Designing an antibody Fv against the WDSUB1 U-box domain

The target was the U-box domain of human WD repeat, SAM and U-box domain-containing protein 1.

Target sequence: GIPDEFICPITRELMKDPVIASDGYSYEKEAMENWISKKKRTSPMTNLVLPSAVLTPNRTLKMAINRWLETHQK

Starting Fv, with each chain numbered sequentially: VH: QVQLVQSGAEVKKPGSSVKVSCKASGGTLNDHIVSWVRQAPGQGLEYLGWINVMFDFEKYNEKFKGRVTITADKSTSTAYMELSSLRSEDTAVYYCARDSDSDYSYYPAIYYWGQGTMVTVSS VL: DVVMTQSPLSLPVTLGQPASISCRSSQSLPPVLAEKSLYWFQQRPGQSPRRLIYKISERDSGVPDRFSGSGSGTDFTLKISRVEAEDVGVYYCMQHVNSQLTFGQGTKLEIK

Backbone model:
Amino acid sequence: GIPDEFICPITRELMKDPVIASDGYSYEKEAMENWISKKKRTSPMTNLVLPSAVLTPNRTLKMAINRWLETHQK
Amino acid sequence: QVQLVQSGAEVKKPGSSVKVSCKASGGTLNDHIVSWVRQAPGQGLEYLGWINVMFDFEKYNEKFKGRVTITADKSTSTAYMELSSLRSEDTAVYYCARDSDSDYSYYPAIYYWGQGTMVTVSS
Amino acid sequence: DVVMTQSPLSLPVTLGQPASISCRSSQSLPPVLAEKSLYWFQQRPGQSPRRLIYKISERDSGVPDRFSGSGSGTDFTLKISRVEAEDVGVYYCMQHVNSQLTFGQGTKLEIK
């Protein structure tokens, strides 16, 4: 099946552009930007206050997802 | 037993807006995906958009380009769909639908359906 | 955009005989994603749609075992092994791709 760590908890889909938030969890970039733009100051996963609003591309996870898709194409 | 109960039928003039409500009984919408689908008289089903209520995250069918707004109120376990700039071709039955408990781990899905809300757009 | 094409659009069937409805997606997906993407719904006259099948072939609770789903790649099929009077209605396939839900045009099943 699809590895759970590749799935965004907000979109419930494979992440295309994963970002890591200050809570240590990865999300689809668009979904987490939406969360922050609605002025939600808490982690979607923990309900605890986020230390910062900074979102960092998770390049390693993106590469892992893309490689997984290539080996499961067709 | 989960039931989705929708607001009553509406008659609207072209250019106006309509807002349809969808309330869960025997369950909740708050940790679920709610989708909106319409059906014009004698026609097939057409997807409008969905909302992940827990995360207040919505997606829309691009065909409607900003005419559709989907929201939810967790305190009443109620979802809403608003369609603006109404045209005669928007005459349809509008359905809300919710995913099942077993659908949580996968793509947004549709399982429970509301009874439908007839929206008639005429001069 | 994904297009779901159903065939036939009108399906008259003799009571007690089998029926088969075809659905083709314009989008090829990896098999593990395609498996989770495809659904079948039934809409009886005057009623809301009802989900019959999810994950290509999994019947929902309360759906008779005369209904079966199959398929892979872009081609999917719903079969009814013996059509009963209560099966009259319109059948829709639906595929979920890239946060979008796309329905086929519908197949109207009638008893002839």

All structures and outcomes here were computed, not measured, with each effect resting on a structure prediction model's interface score.

The first step changed heavy phenylalanine 57 to tyrosine, aspartate 101 to glycine, tyrosine 104 to serine and tyrosine 106 to proline. Heavy Phe57 had lain against target Ile10, Thr11, Ala31 and Asn34, while heavy Asp101 had no lasting partner. Target Arg12 had bonded to the heavy Tyr104 backbone and grazed heavy Tyr106. The variant ranked about level with the start, which remained the template for further replacements. Heavy Tyr57 hydrogen-bonded to target Glu30, heavy Pro106 met target Ile7, and target Arg12 bonded to the heavy Asp31 backbone instead. Gains and losses may have cancelled.

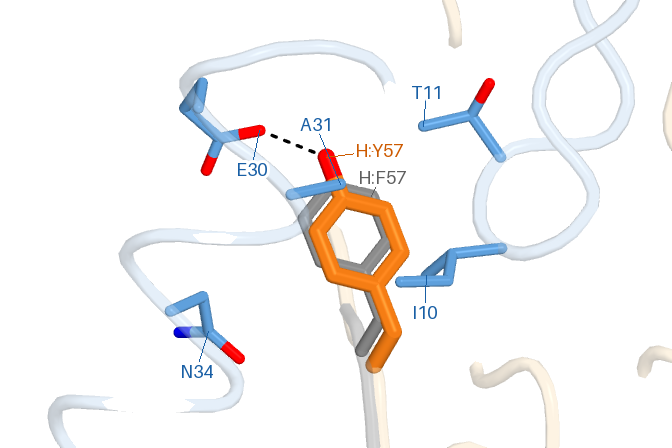
Heavy phenylalanine 57 to tyrosine, with the old side chain gray, the new one orange, and target Ile10, Thr11, Glu30, Ala31 and Asn34 blue. Dashes in these pictures mark polar contacts in a single prediction; the text follows the consensus of the predictions, so the two can differ.

Step two paired heavy tyrosine 106 to proline with light proline 30 to aspartate. The tyrosine had only brushed target Arg12, and the proline target Leu69 and Gln73. The pair scored below the template. Heavy Pro106 met target Ile7 and formed a main-chain hydrogen bond with Glu13, while light Asp30 bonded to target Gln73. However, heavy Phe55 lost target Trp35, an aromatic contact perhaps worth more than these gains.

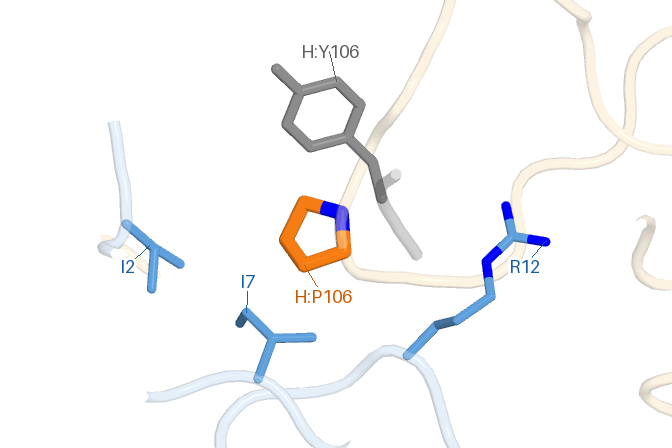
Heavy tyrosine 106 to proline, beside target Ile2, Ile7 and Arg12.

Next came heavy phenylalanine 55 to glycine and light proline 31 to tyrosine. The phenylalanine had nestled among target Pro9, Ile10, Trp35 and Pro44, and the proline against target Gln73 and Lys74. This design ranked far worse, and its placement was too uncertain to assign contacts. Emptying a hydrophobic patch was a plausible cause, though the bulky tyrosine could have contributed.

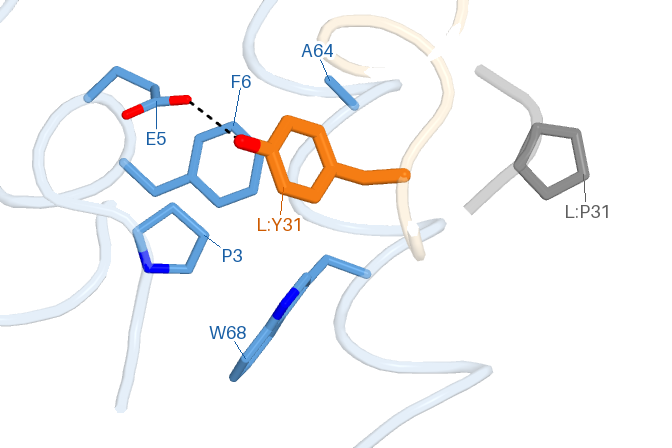
Light proline 31 to tyrosine, with the earlier binder superimposed, near target Pro3, Glu5, Phe6, Ala64 and Trp68.

Step four took heavy phenylalanine 55 to isoleucine and heavy aspartate 56 to tryptophan. Beside the phenylalanine's hydrophobic patch, the aspartate had touched target Lys38 and Lys40, holding Lys38 by a salt bridge and a backbone hydrogen bond. The result was far inferior by the score, with no reliable docking. Isoleucine may have substituted poorly for a flat ring, or the lysines may have needed their acidic partner.

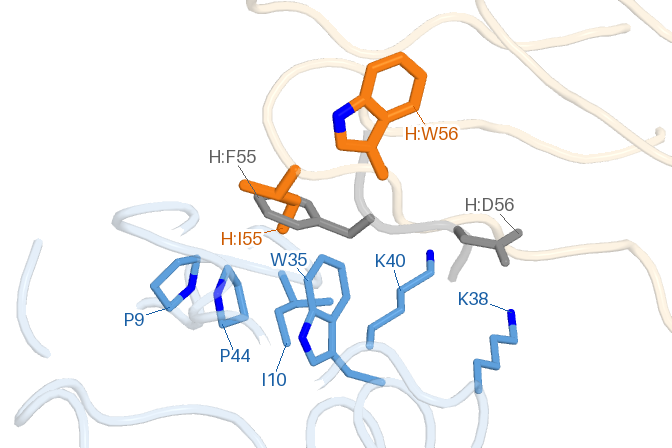
Heavy phenylalanine 55 to isoleucine and aspartate 56 to tryptophan, among target Pro9, Ile10, Trp35, Lys38, Lys40 and Pro44.

The fifth step combined heavy isoleucine 33 to phenylalanine and tyrosine 104 to aspartate with light lysine 36 to tyrosine and histidine 96 to tyrosine. Both heavy residues had engaged target Arg12, light Lys36 had touched target Ile2, and light His96 had hydrogen-bonded to target Glu13. The combination scored above the template and replaced it. The new aromatics kept their predecessors' partners, while heavy Asp104 made no persistent contact and heavy Tyr107 left target Glu13. Larger rings may have filled the interface better, but no single replacement could be credited.

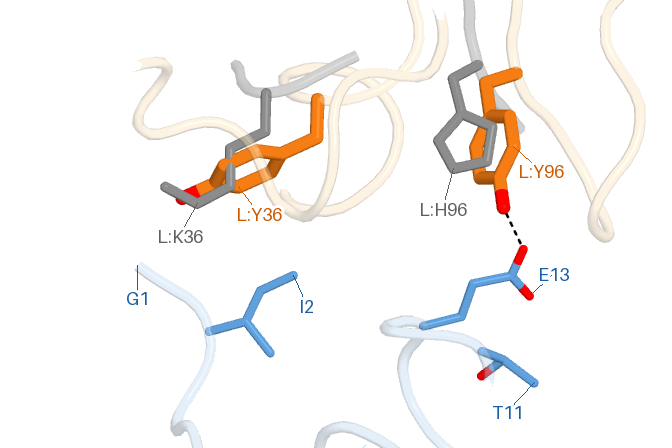
Light histidine 96 to tyrosine and lysine 36 to tyrosine, with target Gly1, Ile2, Thr11 and Glu13.

Step six changed heavy aspartate 31 to threonine and heavy phenylalanine 57 to isoleucine. The aspartate had skimmed target Arg12, whereas the ring had covered target Ile10, Thr11, Ala31 and Asn34. The design scored far below the template and could not be placed with confidence. Since tyrosine had been tolerated at heavy 57, losing the ring seemed the likelier cause, although removing a charge near the arginine might also have mattered.

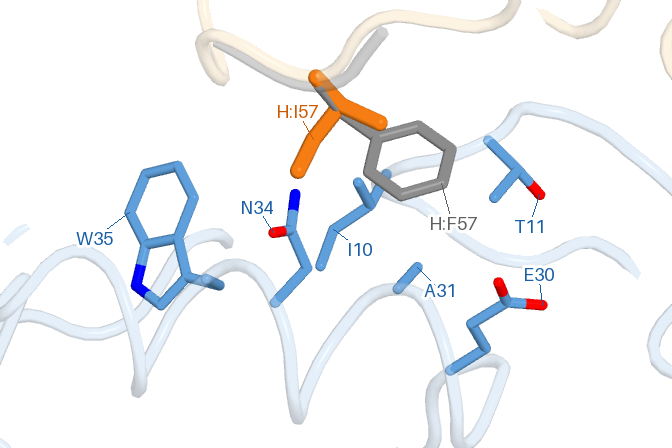
Heavy phenylalanine 57 to isoleucine, facing target Ile10, Thr11, Ala31 and Asn34.

In step seven, heavy asparagine 52 to aspartate accompanied light serine 99 to tyrosine. The asparagine had hydrogen-bonded to the target Ile10 backbone, and the serine to target Glu13 through both backbone and side chain. The variant ranked far worse, leaving no trustworthy arrangement. Either replacement could have been responsible: aspartate lacks the amide donor that a backbone carbonyl needs, and tyrosine holds its hydroxyl much farther out than serine.

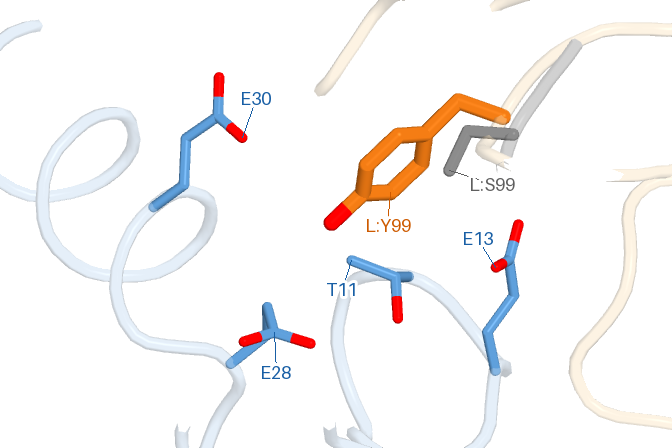
Light serine 99 to tyrosine, near target Thr11, Glu13, Glu28 and Glu30.

The eighth step took heavy phenylalanine 33 to alanine and light tyrosine 96 to histidine. These rings had rested on target Arg12 and Glu13, respectively. By the score, the pair was inferior. Histidine kept the hydrogen bond and packing with target Glu13, but alanine scarcely reached Arg12. Heavy Trp50 picked up target Thr11 and Arg12, while heavy Phe57 lost target Asn34 and heavy Lys59 its salt bridge to target Glu30. The gap left by the ring may have shifted the heavy chain.

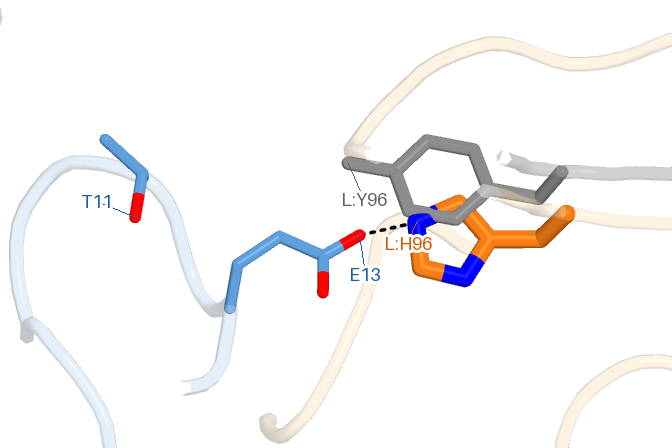
Light tyrosine 96 to histidine, beside target Thr11 and Glu13.

Step nine joined heavy tyrosine 106 to proline with light tyrosine 96 to histidine. In this template the heavy tyrosine had leaned on target Ile2, and the light one on target Glu13. The design ranked worse. Proline traded target Ile2 for a main-chain bond to Glu13, and histidine kept its hydrogen bond but lost its packing. New contacts from heavy Tyr107 to target Arg12 and Glu13 apparently did not repay the lost aromatic surface.

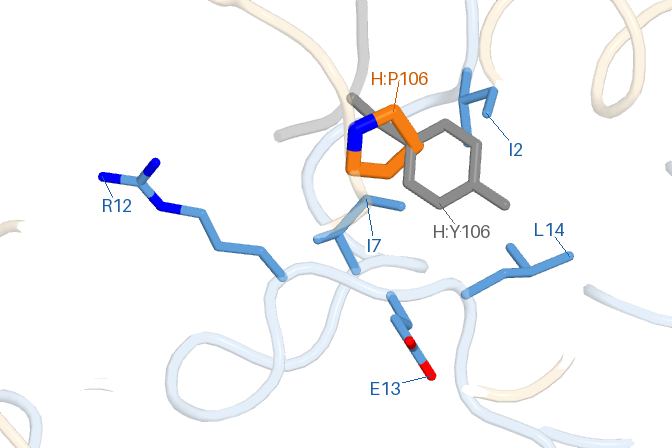
Heavy tyrosine 106 to proline, with target Ile2, Ile7, Arg12, Glu13 and Leu14.

Step ten changed heavy histidine 32 to tyrosine, serine 105 to valine and tyrosine 107 to phenylalanine, plus light valine 32 to isoleucine. Of the heavy residues, only Tyr107 had even grazed the target, at Arg12; light Val32 had contacted target Trp68 and His72. The score was essentially unchanged, so the template stayed. Heavy Phe107 reached target Ile2 and the Arg12 backbone, and light Ile32 exchanged target His72 for Gly1 and Ile2. The contacts did not explain why this brought no gain.

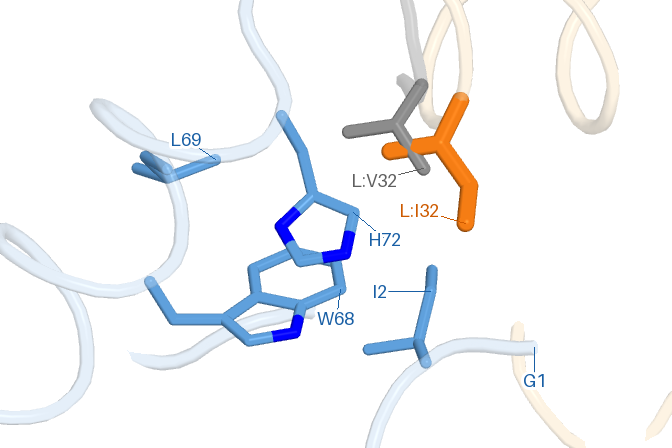
Light valine 32 to isoleucine, among target Gly1, Ile2, Trp68, Leu69 and His72.

Heavy methionine 54 to glutamate and heavy glutamate 58 to tyrosine made up step eleven. The methionine had lacked a stable contact, while the glutamate had formed a salt bridge with target Lys38. This variant scored far below the template, with no dependable binding geometry. Breaking the ion pair was one likely cost, and putting a charge beside heavy Phe55 possibly another.

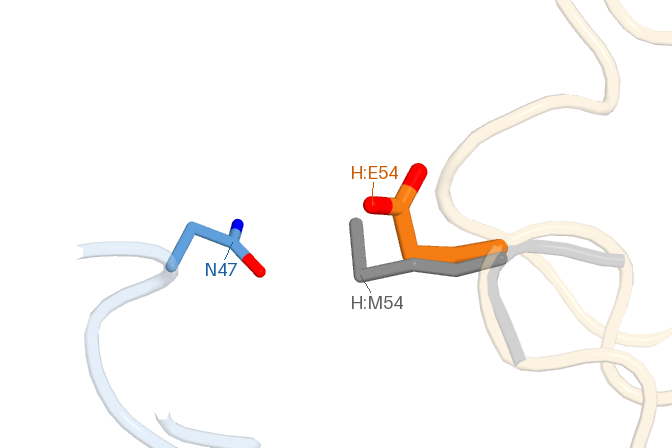
Heavy methionine 54 to glutamate, with the earlier binder superimposed, near target Asn47.

Step twelve took heavy tyrosine 106 to proline and heavy tyrosine 107 to phenylalanine. The former had lain against target Ile2, and the latter at the edge of Arg12. The template ranked better than this variant. Heavy Pro106 bonded through its backbone to target Arg12, and heavy Phe107 covered target Ile2 and Glu13. Suspicion fell on the proline, which had appeared only in level or inferior designs, though never alone.

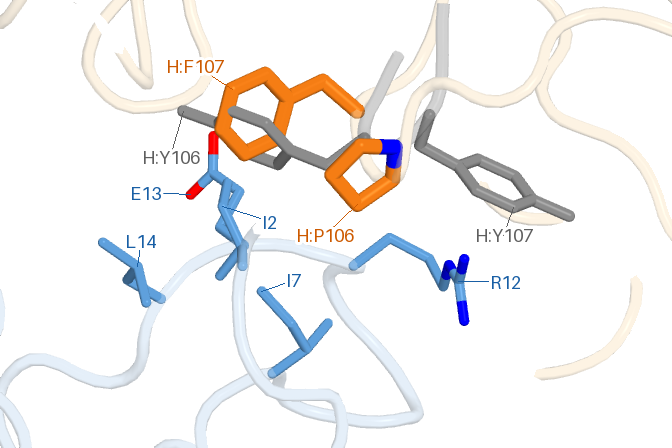
Heavy tyrosine 106 to proline and tyrosine 107 to phenylalanine, with target Ile2, Ile7, Arg12, Glu13 and Leu14.

The thirteenth step changed heavy tyrosine 107 to proline and heavy proline 108 to asparagine. Between them, the old residues had offered only a glancing touch on target Arg12. The result was superior by the score and became the template. Heavy Pro107 sat against target Arg12, heavy Asn108 found no regular partner, and light Tyr36 lost target Ile2. Shifting the proline may have reshaped the loop to suit the arginine.

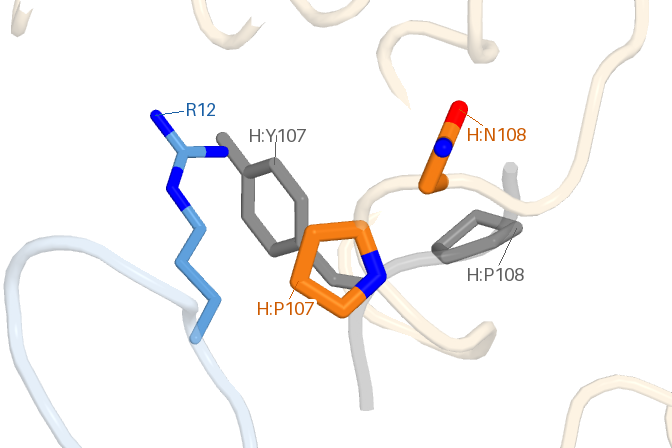
Heavy tyrosine 107 to proline and proline 108 to asparagine, beside target Arg12.

Step fourteen combined heavy proline 107 to phenylalanine with light proline 31 to glycine. The heavy proline had contacted target Arg12, and the light one target Gln73 and Lys74. This design ranked better and was carried forward. Heavy Phe107 lay against target Arg12 and bonded to its main chain, while light Gly31 made main-chain bonds with target His72 and Gln73. Hydrogen bonds also appeared from heavy Asp104, Ser105 and Asp56 to target Arg12, Asp4 and Asn34, respectively, although heavy Asp56 lost a salt bridge to target Lys40. Removing proline frees a backbone amide and loosens the chain, which probably helped at one or both sites.

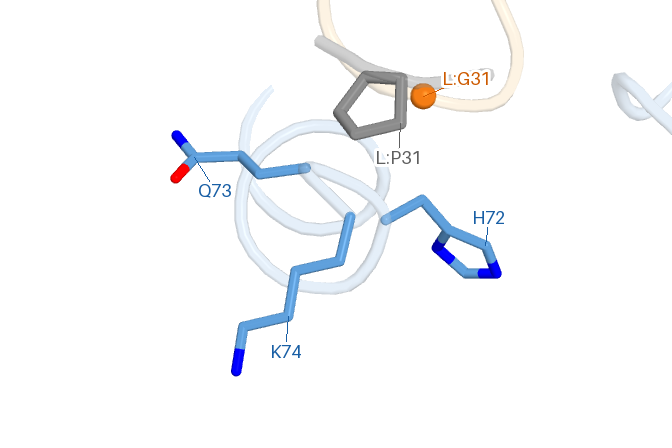
Light proline 31 to glycine, alongside target His72, Gln73 and Lys74.

Step fifteen changed heavy serine 105 to valine and light glycine 31 to serine. The serine had bonded to target Asp4 and Arg12 and touched Ile7; the glycine had bonded to target His72 and Gln73. The variant scored about the same, and the template was kept. Valine turned the target Asp4 hydrogen bond into simple packing, while the new serine added target Lys74. Heavy Asp56 and Phe57 shed some contacts, perhaps offsetting that gain.

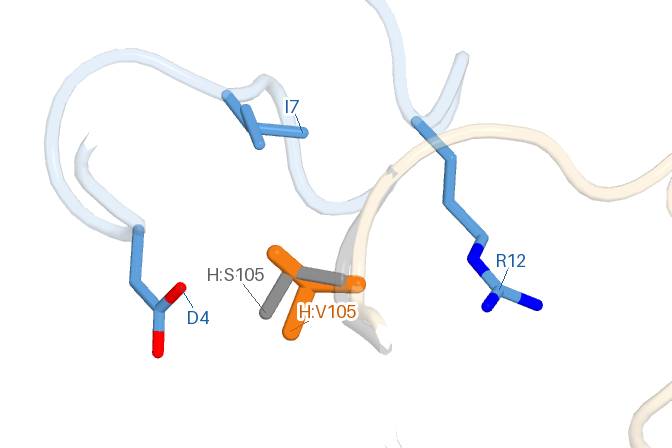
Heavy serine 105 to valine, with target Asp4, Ile7 and Arg12.

The best design came from step fourteen and ranked far better than the start, with a confidently predicted interface. It had acquired heavy Phe33, Asp104, Phe107 and Asn108, and light Gly31, Tyr36 and Tyr96.

Final sequence: VH: QVQLVQSGAEVKKPGSSVKVSCKASGGTLNDHFVSWVRQAPGQGLEYLGWINVMFDFEKYNEKFKGRVTITADKSTSTAYMELSSLRSEDTAVYYCARDSDSDDSYFNAIYYWGQGTMVTVSS VL: DVVMTQSPLSLPVTLGQPASISCRSSQSLPGVLAEYSLYWFQQRPGQSPRRLIYKISERDSGVPDRFSGSGSGTDFTLKISRVEAEDVGVYYCMQYVNSQLTFGQGTKLEIK

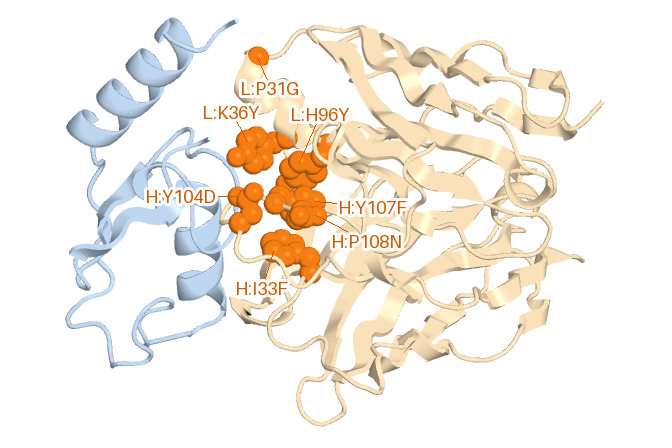
The whole final complex, with the target pale blue, the binder pale orange and side chains differing from the start as orange spheres.

Although replacements always came in groups, the predictions favored aromatic rings at heavy 55, against target Ile10, Trp35 and Pro44, and at heavy 57, against target Ile10, Thr11 and the neighboring helix. Around these they favored an amide at heavy 52, acids at heavy 56 and 58 for target Lys38, and lysine at heavy 59 for target Glu30. Target Arg12 was best served by phenylalanines at heavy 33 and 107 and by the heavy loop's backbone, and target Glu13 by light Tyr96 and a small donor at light 99. Heavy Tyr106 and light Val32, Leu33 and Tyr36 covered the nonpolar surface near the target's termini, while glycine or serine at light 31 bonded to its tail. The predictions disfavored designs that stripped the rings from heavy 33, 55 or 57, removed the acids facing target Lys38, combined a charge at heavy 52 with bulk at light 99, or, in most settings, put proline at heavy 106.